# Designing a nanobody against a RelE/ParE family toxin

A loop phenylalanine was the landmark of this site on a bacterial type II toxin-antitoxin system RelE/ParE family toxin, offering an aromatic surface beside a helix bearing glutamates and glutamines. All structures and binding outcomes here were computed, and none is an experimental finding.

Target sequence: MIKIIYTKQSLKHLQQIKEFISKNNPQNANNFLLKIKQQIELLVEFPQIGKVNLTMNHENIRDYVVQGYKIIYKINDNNILIIAVYKNTNFDESILSKYK

Starting nanobody: QVQLQESGGGLVQAGGSLRLSCAASGRTFSINIMGWFRQAPGKEREFVAAILLREGLTKYVDSVKGRFTISRDNSKNTVYLEMNSLKPEDTAVYYCGAIGLFSFRRLRASSYDYWGQGTQVTVSS

Structure prediction before any mutation:
């Protein structure tokens, strides 16, 4: 059974998204975060739905865009590791090299 | 919101072919996965195939791989199941199902938000 595993960084990214949206309506932020997490669950059944991450050029590190956010993940033998979740303007992808 | 209408079932001899269709109507922008389940008499509804409507990626149960092909035509809000090399054990009511855009958990029956009425497929020996 394939599991979804979140890095500490990706959980921090999700919390930051929740905080950003909740400035106007906390219920909207919770619903939006649930939608992102539910779309991430597609990776269990369709791990190759994302494109190969061009910064890393590694077959098993991929990008999947959900609700305007880029999800960077690594496909491992027994899990899908969620490395980052961010808007596609403010994330330095050079740190991904540590997940090779 | 979303209504599903199956068609194309019938009686066919073993080794034959059938093509099932499932047309979606209503709020079709709100679904992202369509697929097929089947139910033989006295048995649980079992997964057959699914397709991601936007990406076109597919999944099949092992017993139908190489014989069945799921496809979609998004301009018609329709998915198809092309069934070849049919066997008597393929006999069942085939149900079209759809999963809402933000309702996905897994491809099992409990994750599907919408169902069609079913179409009978009977494969004689």
């Amino acid at each position: 059974m394939i599991k979804i595993i979140y890095t500490k960084q990706s959980l921090k990214h999700l919390q930051q998204i929740k905080e950003f949206i909740s400035k106007n309506n906390p219920q909207n932020a919770n619903n939006f975060l649930l939608k992102i997490k539910q779309q991430i669950e597609l990776l269990v059944e369709f791990p190759q739905i994302g494109k190969v991450n061009l910064t890393m050029n590694h077959e098993n590190i991929r990008d999947y865009v959900v609700q305007g956010y880029k999800i960077i993940y690594k496909i491992n033998d027994n899990n899908i590791l969620i490395i980052a979740v961010y808007k596609n303007t403010n994330f330095d992808e050079s740190i991904l090299s540590k997940y090779k | 919101q979303v209504q599903l209408q199956e068609s194309g079932g019938g009686l066919v001899q073993a080794g034959g072919s059938l093509r099932l269709s499932c047309a979606a109507s209503g709020r079709t922008f709100s679904i992202n996965i369509m697929g097929w389940f089947r139910q033989a008499p006295g048995k649980e509804r079992e997964f057959v195939a699914a397709i991601l409507l936007r990406e076109g990626l597919t999944k099949y149960v092992d017993s139908v791989k190489g014989r069945f092909t799921i496809s979609r035509d998004n301009s018609k809000n329709t998915v198809y199941l092309e069934m070849n090399s049919l066997k008597p054990e393929d006999t069942a009511v085939y149900y079209c199902g759809a999963i809402g855009l933000f309702s996905f958990r897994r491809l099992r029956a409990s994750s599907y938000d919408y169902w069609g009425q079913g179409t009978q497929v009977t494969v004689s020996s």

Numbering runs sequentially along each chain, without an antibody scheme. That phenylalanine was target F46. The binder's CDR2 covered it and I49, while CDR3 lay along the helix from K35 to E45. Every replacement was in the binder, and each candidate was built on and compared with the reference, the best design up to that point.

## The helix face and the adjoining loop

The F104Q/L107Y variant was predicted to be a far worse binder than the reference. F104 had rested against target E41, L42 and E45, and L107 against E45 and F46. The variant could not be placed reliably. Lost nonpolar surface at 104 or added bulk at 107 could have been responsible.

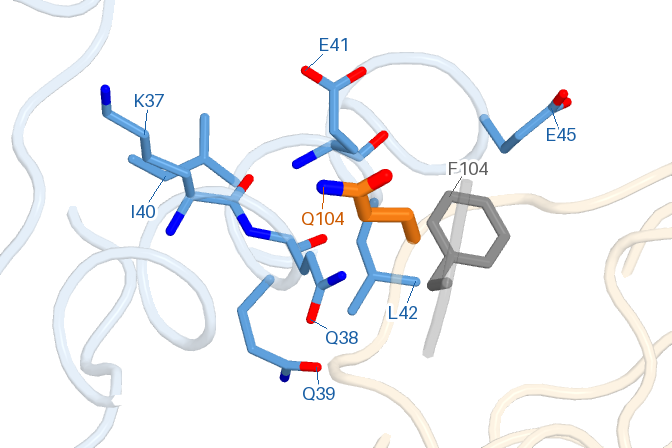
F104Q on the earlier pose near target E41, L42 and E45, with the old side chain gray, the new one orange and target residues blue. These views use one predicted model apiece and draw its polar contacts as dashes; only those that persist from model to model count as bonds in the text.

In the L57V/T58M/L101M variant, predicted recognition of the target was poorer. L57 had covered target F46 and I49, T58 had grazed F46, and L101 had no stable partner. Valine may have been too short, but the binding position was uncertain and no replacement was isolated.

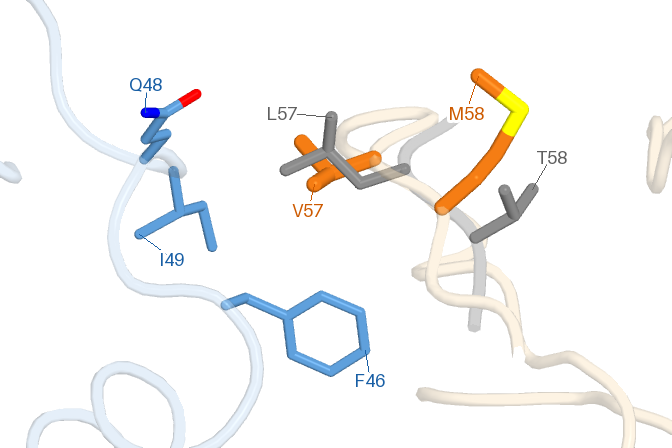
L57V and T58M near target F46, Q48 and I49.

For G100L/L101Y/Y112F, computed binding was higher, and this candidate became the reference. None of these positions had touched the target consistently, and afterwards only Y101 brushed Q39. However, the backbone of binder F102 gained a hydrogen bond to target Q39. CDR3 may have settled differently, though no single replacement could be credited.

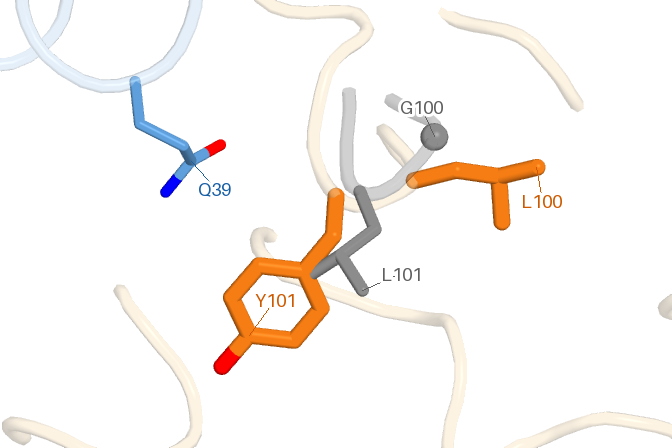
L101Y and G100L near target Q39.

I33L, compared with the reference, was predicted to enhance affinity and was carried forward. In CDR1, I33 had only skimmed target L42 and F46. Leucine, which branches farther from the backbone, settled against F46, while binder L107 lost its contact with that ring. The change of shape probably suited this nonpolar patch.

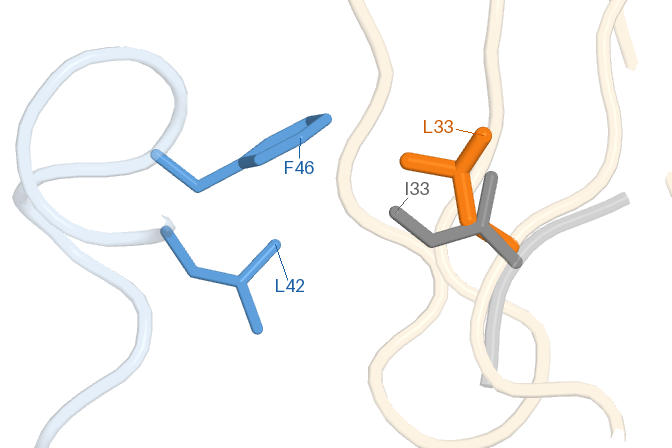
I33L beside target L42 and F46.

The E55L/Y101D/L107I variant was modelled as a far worse binder than the reference. E55 had leaned on target I49, Y101 had brushed Q39, and L107 had met E45. No dependable arrangement emerged, leaving open whether the shifted charges or isoleucine's branching mattered more.

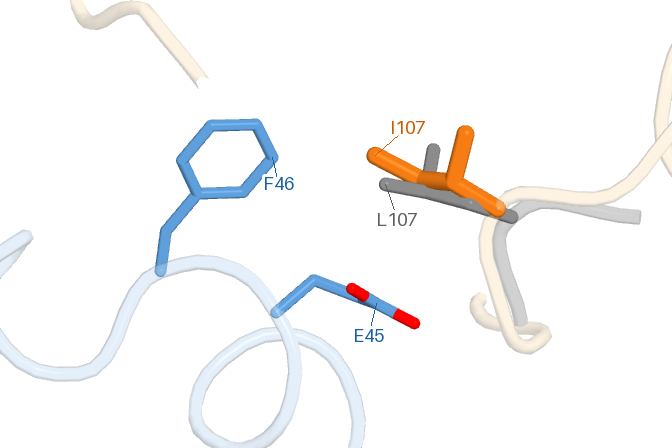
L107I near target E45 and F46.

## CDR3 along the glutamines

In the N32Q/F102L variant, predicted recognition was poorer. F102 had spanned target K35, Q39 and Q67, whereas leucine met L42 and lacked the backbone bond to Q39. Position 32 stayed marginal. Binder Y101 and S103 picked up target Q38, F104 traded L42 and E45 for L34, and L52 lost I49. This rearrangement suggested that the ring at 102 had helped hold the loop in register.

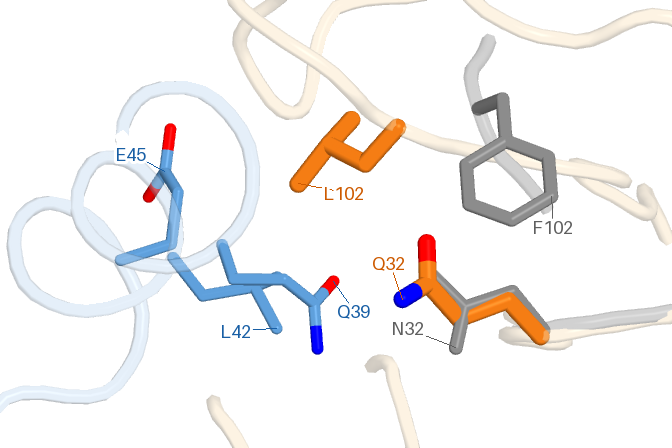
F102L and N32Q near target Q39, L42 and E45, with the old binder laid onto the new pose.

For S103R, computed binding was about steady, and the reference was kept. Serine and arginine alike made only glancing contact with target Q38, so the added length and charge apparently found little use.

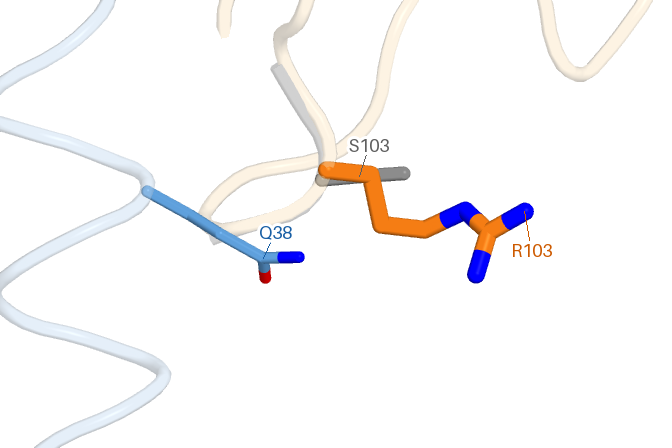
S103R beside target Q38.

## Around F46, I49 and Q67

L52M/L57D/R105K was predicted to reduce affinity greatly against the reference. M52 kept leucine's contacts with target F46 and I49 and added L42. D57 kept I49 but lost F46, and K105 lost arginine's faint contacts with Q38 and E41. A carboxylate beside a nonpolar patch was a plausible cost, although it was not tested alone.

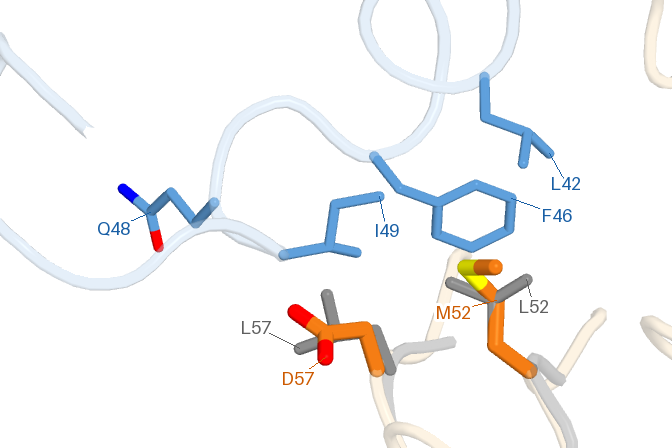
L52M and L57D near target L42, F46, Q48 and I49.

The L107Y variant was a far worse predicted binder than the reference. Leucine had sat against target E45, while the tyrosine variant found no convincing placement. The larger ring may not have fitted, and this replacement alone could have accounted for the F104Q/L107Y result.

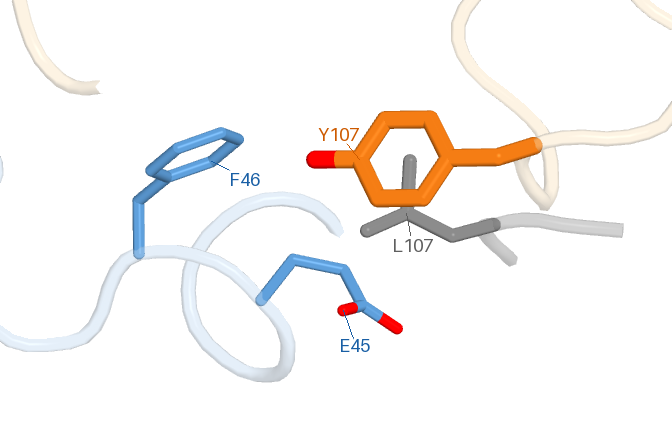
L107Y near target E45 and F46.

In the E55W/L57Y/F102Y variant, modelled recognition was much poorer. W55 kept target I49 and added Y64. Y57 kept F46 and I49, reached Q48 and hydrogen-bonded to its backbone. Y102 retained the phenylalanine's partners and bonded to Q67, but lost the backbone bond to Q39. Binder L107 regained F46, while L52 lost I49. With so much gained, the contacts did not readily explain the drop.

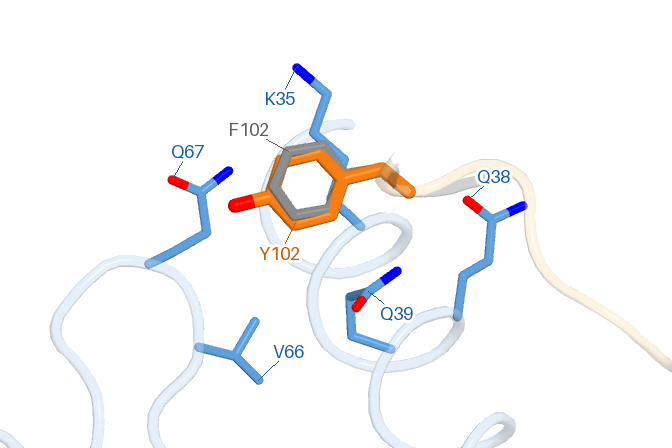
F102Y among target K35, Q38, Q39, V66 and Q67.

For L52W, computed binding was far lower. Leucine had nestled against target F46 and I49, and with tryptophan the complex could not be modelled with confidence. The bulky indole probably crowded this spot.

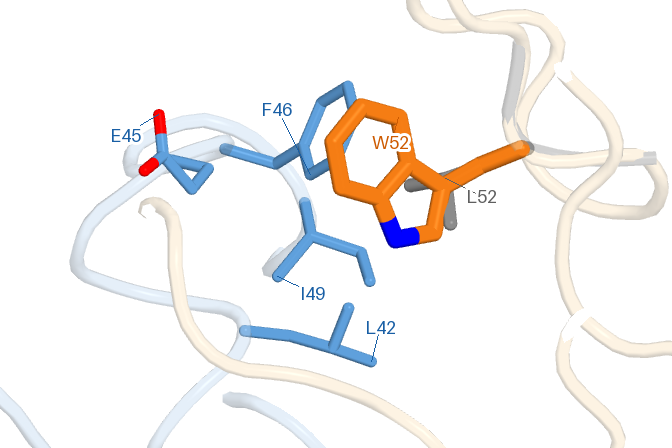
L52W on the earlier pose near target L42, E45, F46 and I49.

## The glutamates and their surroundings

T58L/K59M was predicted to reduce affinity sharply against the reference. T58 had only grazed target F46, but K59 had lain against it and formed a salt bridge with E45. The variant had no reliable placement. Methionine could not supply that charge, a likely cost, though T58L may have contributed.

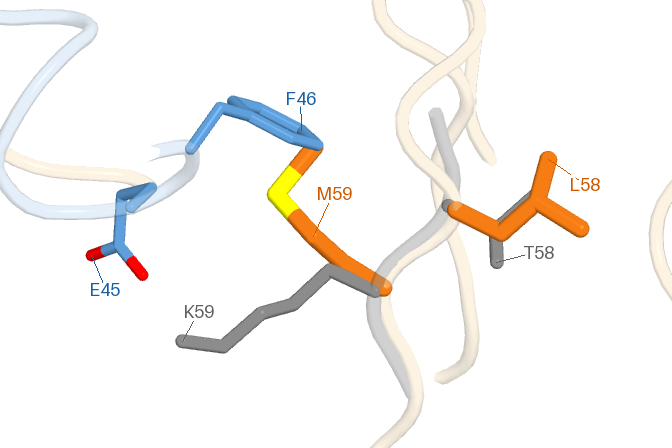
K59M and T58L on the earlier pose near target E45 and F46.

The R106G/S111G variant was predicted to be a better binder and became the reference. R106 had touched target M1 and formed a salt bridge with E41, while S111 had no stable partner. Neither glycine engaged the target, and binder L33 lost its close contact with F46. The contacts did not explain the gain, though glycine may have relieved strain in CDR3.

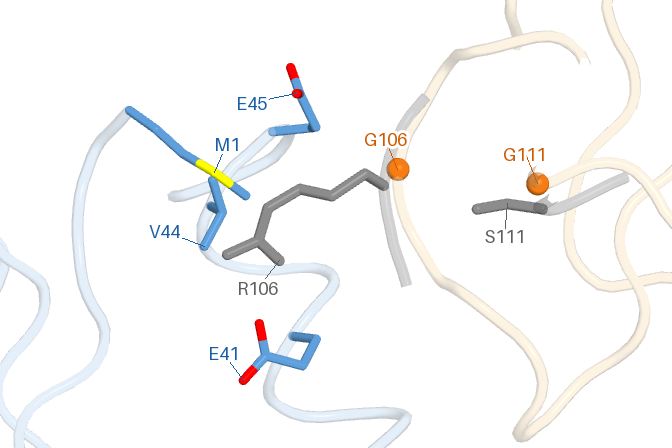
R106G and S111G near target M1, E41, V44 and E45.

In the E55S variant, predicted recognition was far poorer. Glutamate had leaned on target I49, whereas serine made no lasting contact. Binder L33 regained F46, and the F102 backbone bond moved from target Q39 to Q38. Reach or charge may have mattered, though length alone seemed insufficient, since the combinations containing L55 or W55 had also fared poorly.

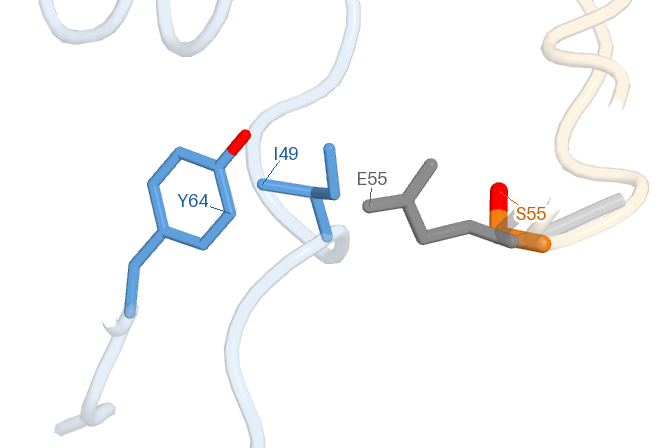
E55S near target I49 and Y64.

For L107S, computed binding was far lower. Leucine had rested on target E45, and the serine variant could not be positioned with any certainty. Together with the tyrosine result, this suggested a need for a medium-sized nonpolar side chain.

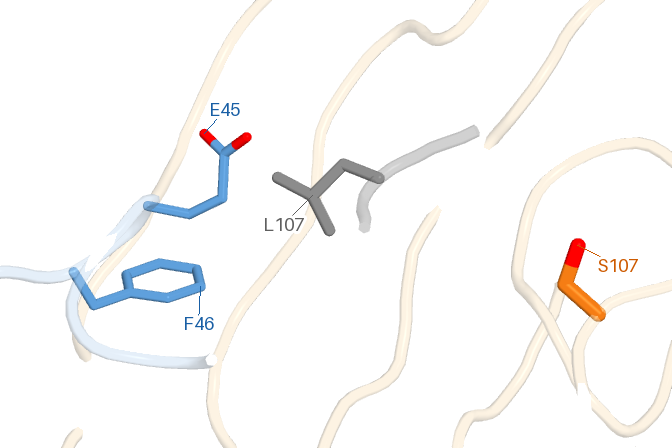
L107S on the earlier pose near target E45 and F46.

L33R/T58G/S103R was predicted to reduce affinity greatly against the reference. L33 had lightly touched target L42 and F46, T58 had skimmed F46, and S103 had brushed Q38. No trustworthy pose emerged. Since S103R alone had been neutral in an earlier reference, a charge at 33 or a loosened backbone at 58 seemed likelier causes.

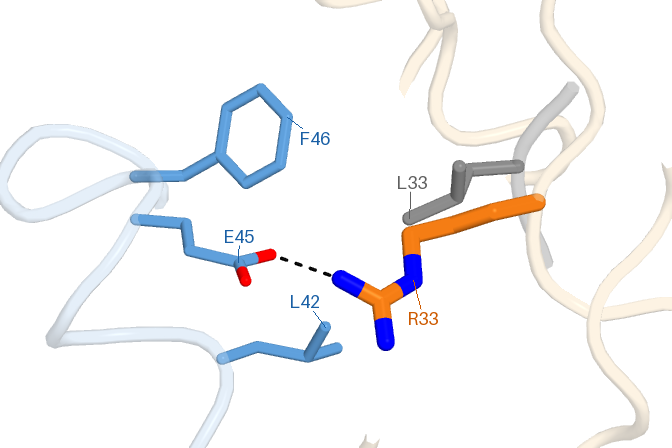
L33R near target L42, E45 and F46.

## The complete interface

The best design overall carried I33L, G100L, L101Y, R106G, S111G and Y112F. It was predicted to bind far better than the starting nanobody, with moderate confidence in the modelled interface.

Final sequence: QVQLQESGGGLVQAGGSLRLSCAASGRTFSINLMGWFRQAPGKEREFVAAILLREGLTKYVDSVKGRFTISRDNSKNTVYLEMNSLKPEDTAVYYCGAILYFSFRGLRASGFDYWGQGTQVTVSS

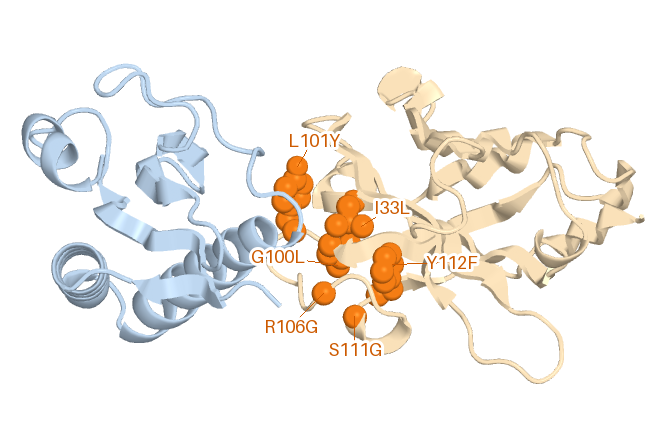
The final complex, with the target pale blue, the binder pale orange and side chains differing from the start as orange spheres.

The predictions favored leucines at binder 52 and 57 over target F46 and I49, glutamate at 55 beside I49, and lysine at 59 paired with E45. In CDR3, they favored phenylalanine at 102 across K35, Q39 and Q67, with its backbone bonded to Q39, another at 104 over E41, L42 and E45, and leucine at 107 against E45. Support for 57, 59, 102 and 104 came only from contacts and combined replacements.

Gains came around this core, from leucine at 33 and grouped CDR3 replacements, and the salt bridge to target E41 was dispensable. The predictions argued against tryptophan at 52, serine at 55, tyrosine or serine at 107 and, less directly, new charges at 33 or 57 beside the target's nonpolar patch.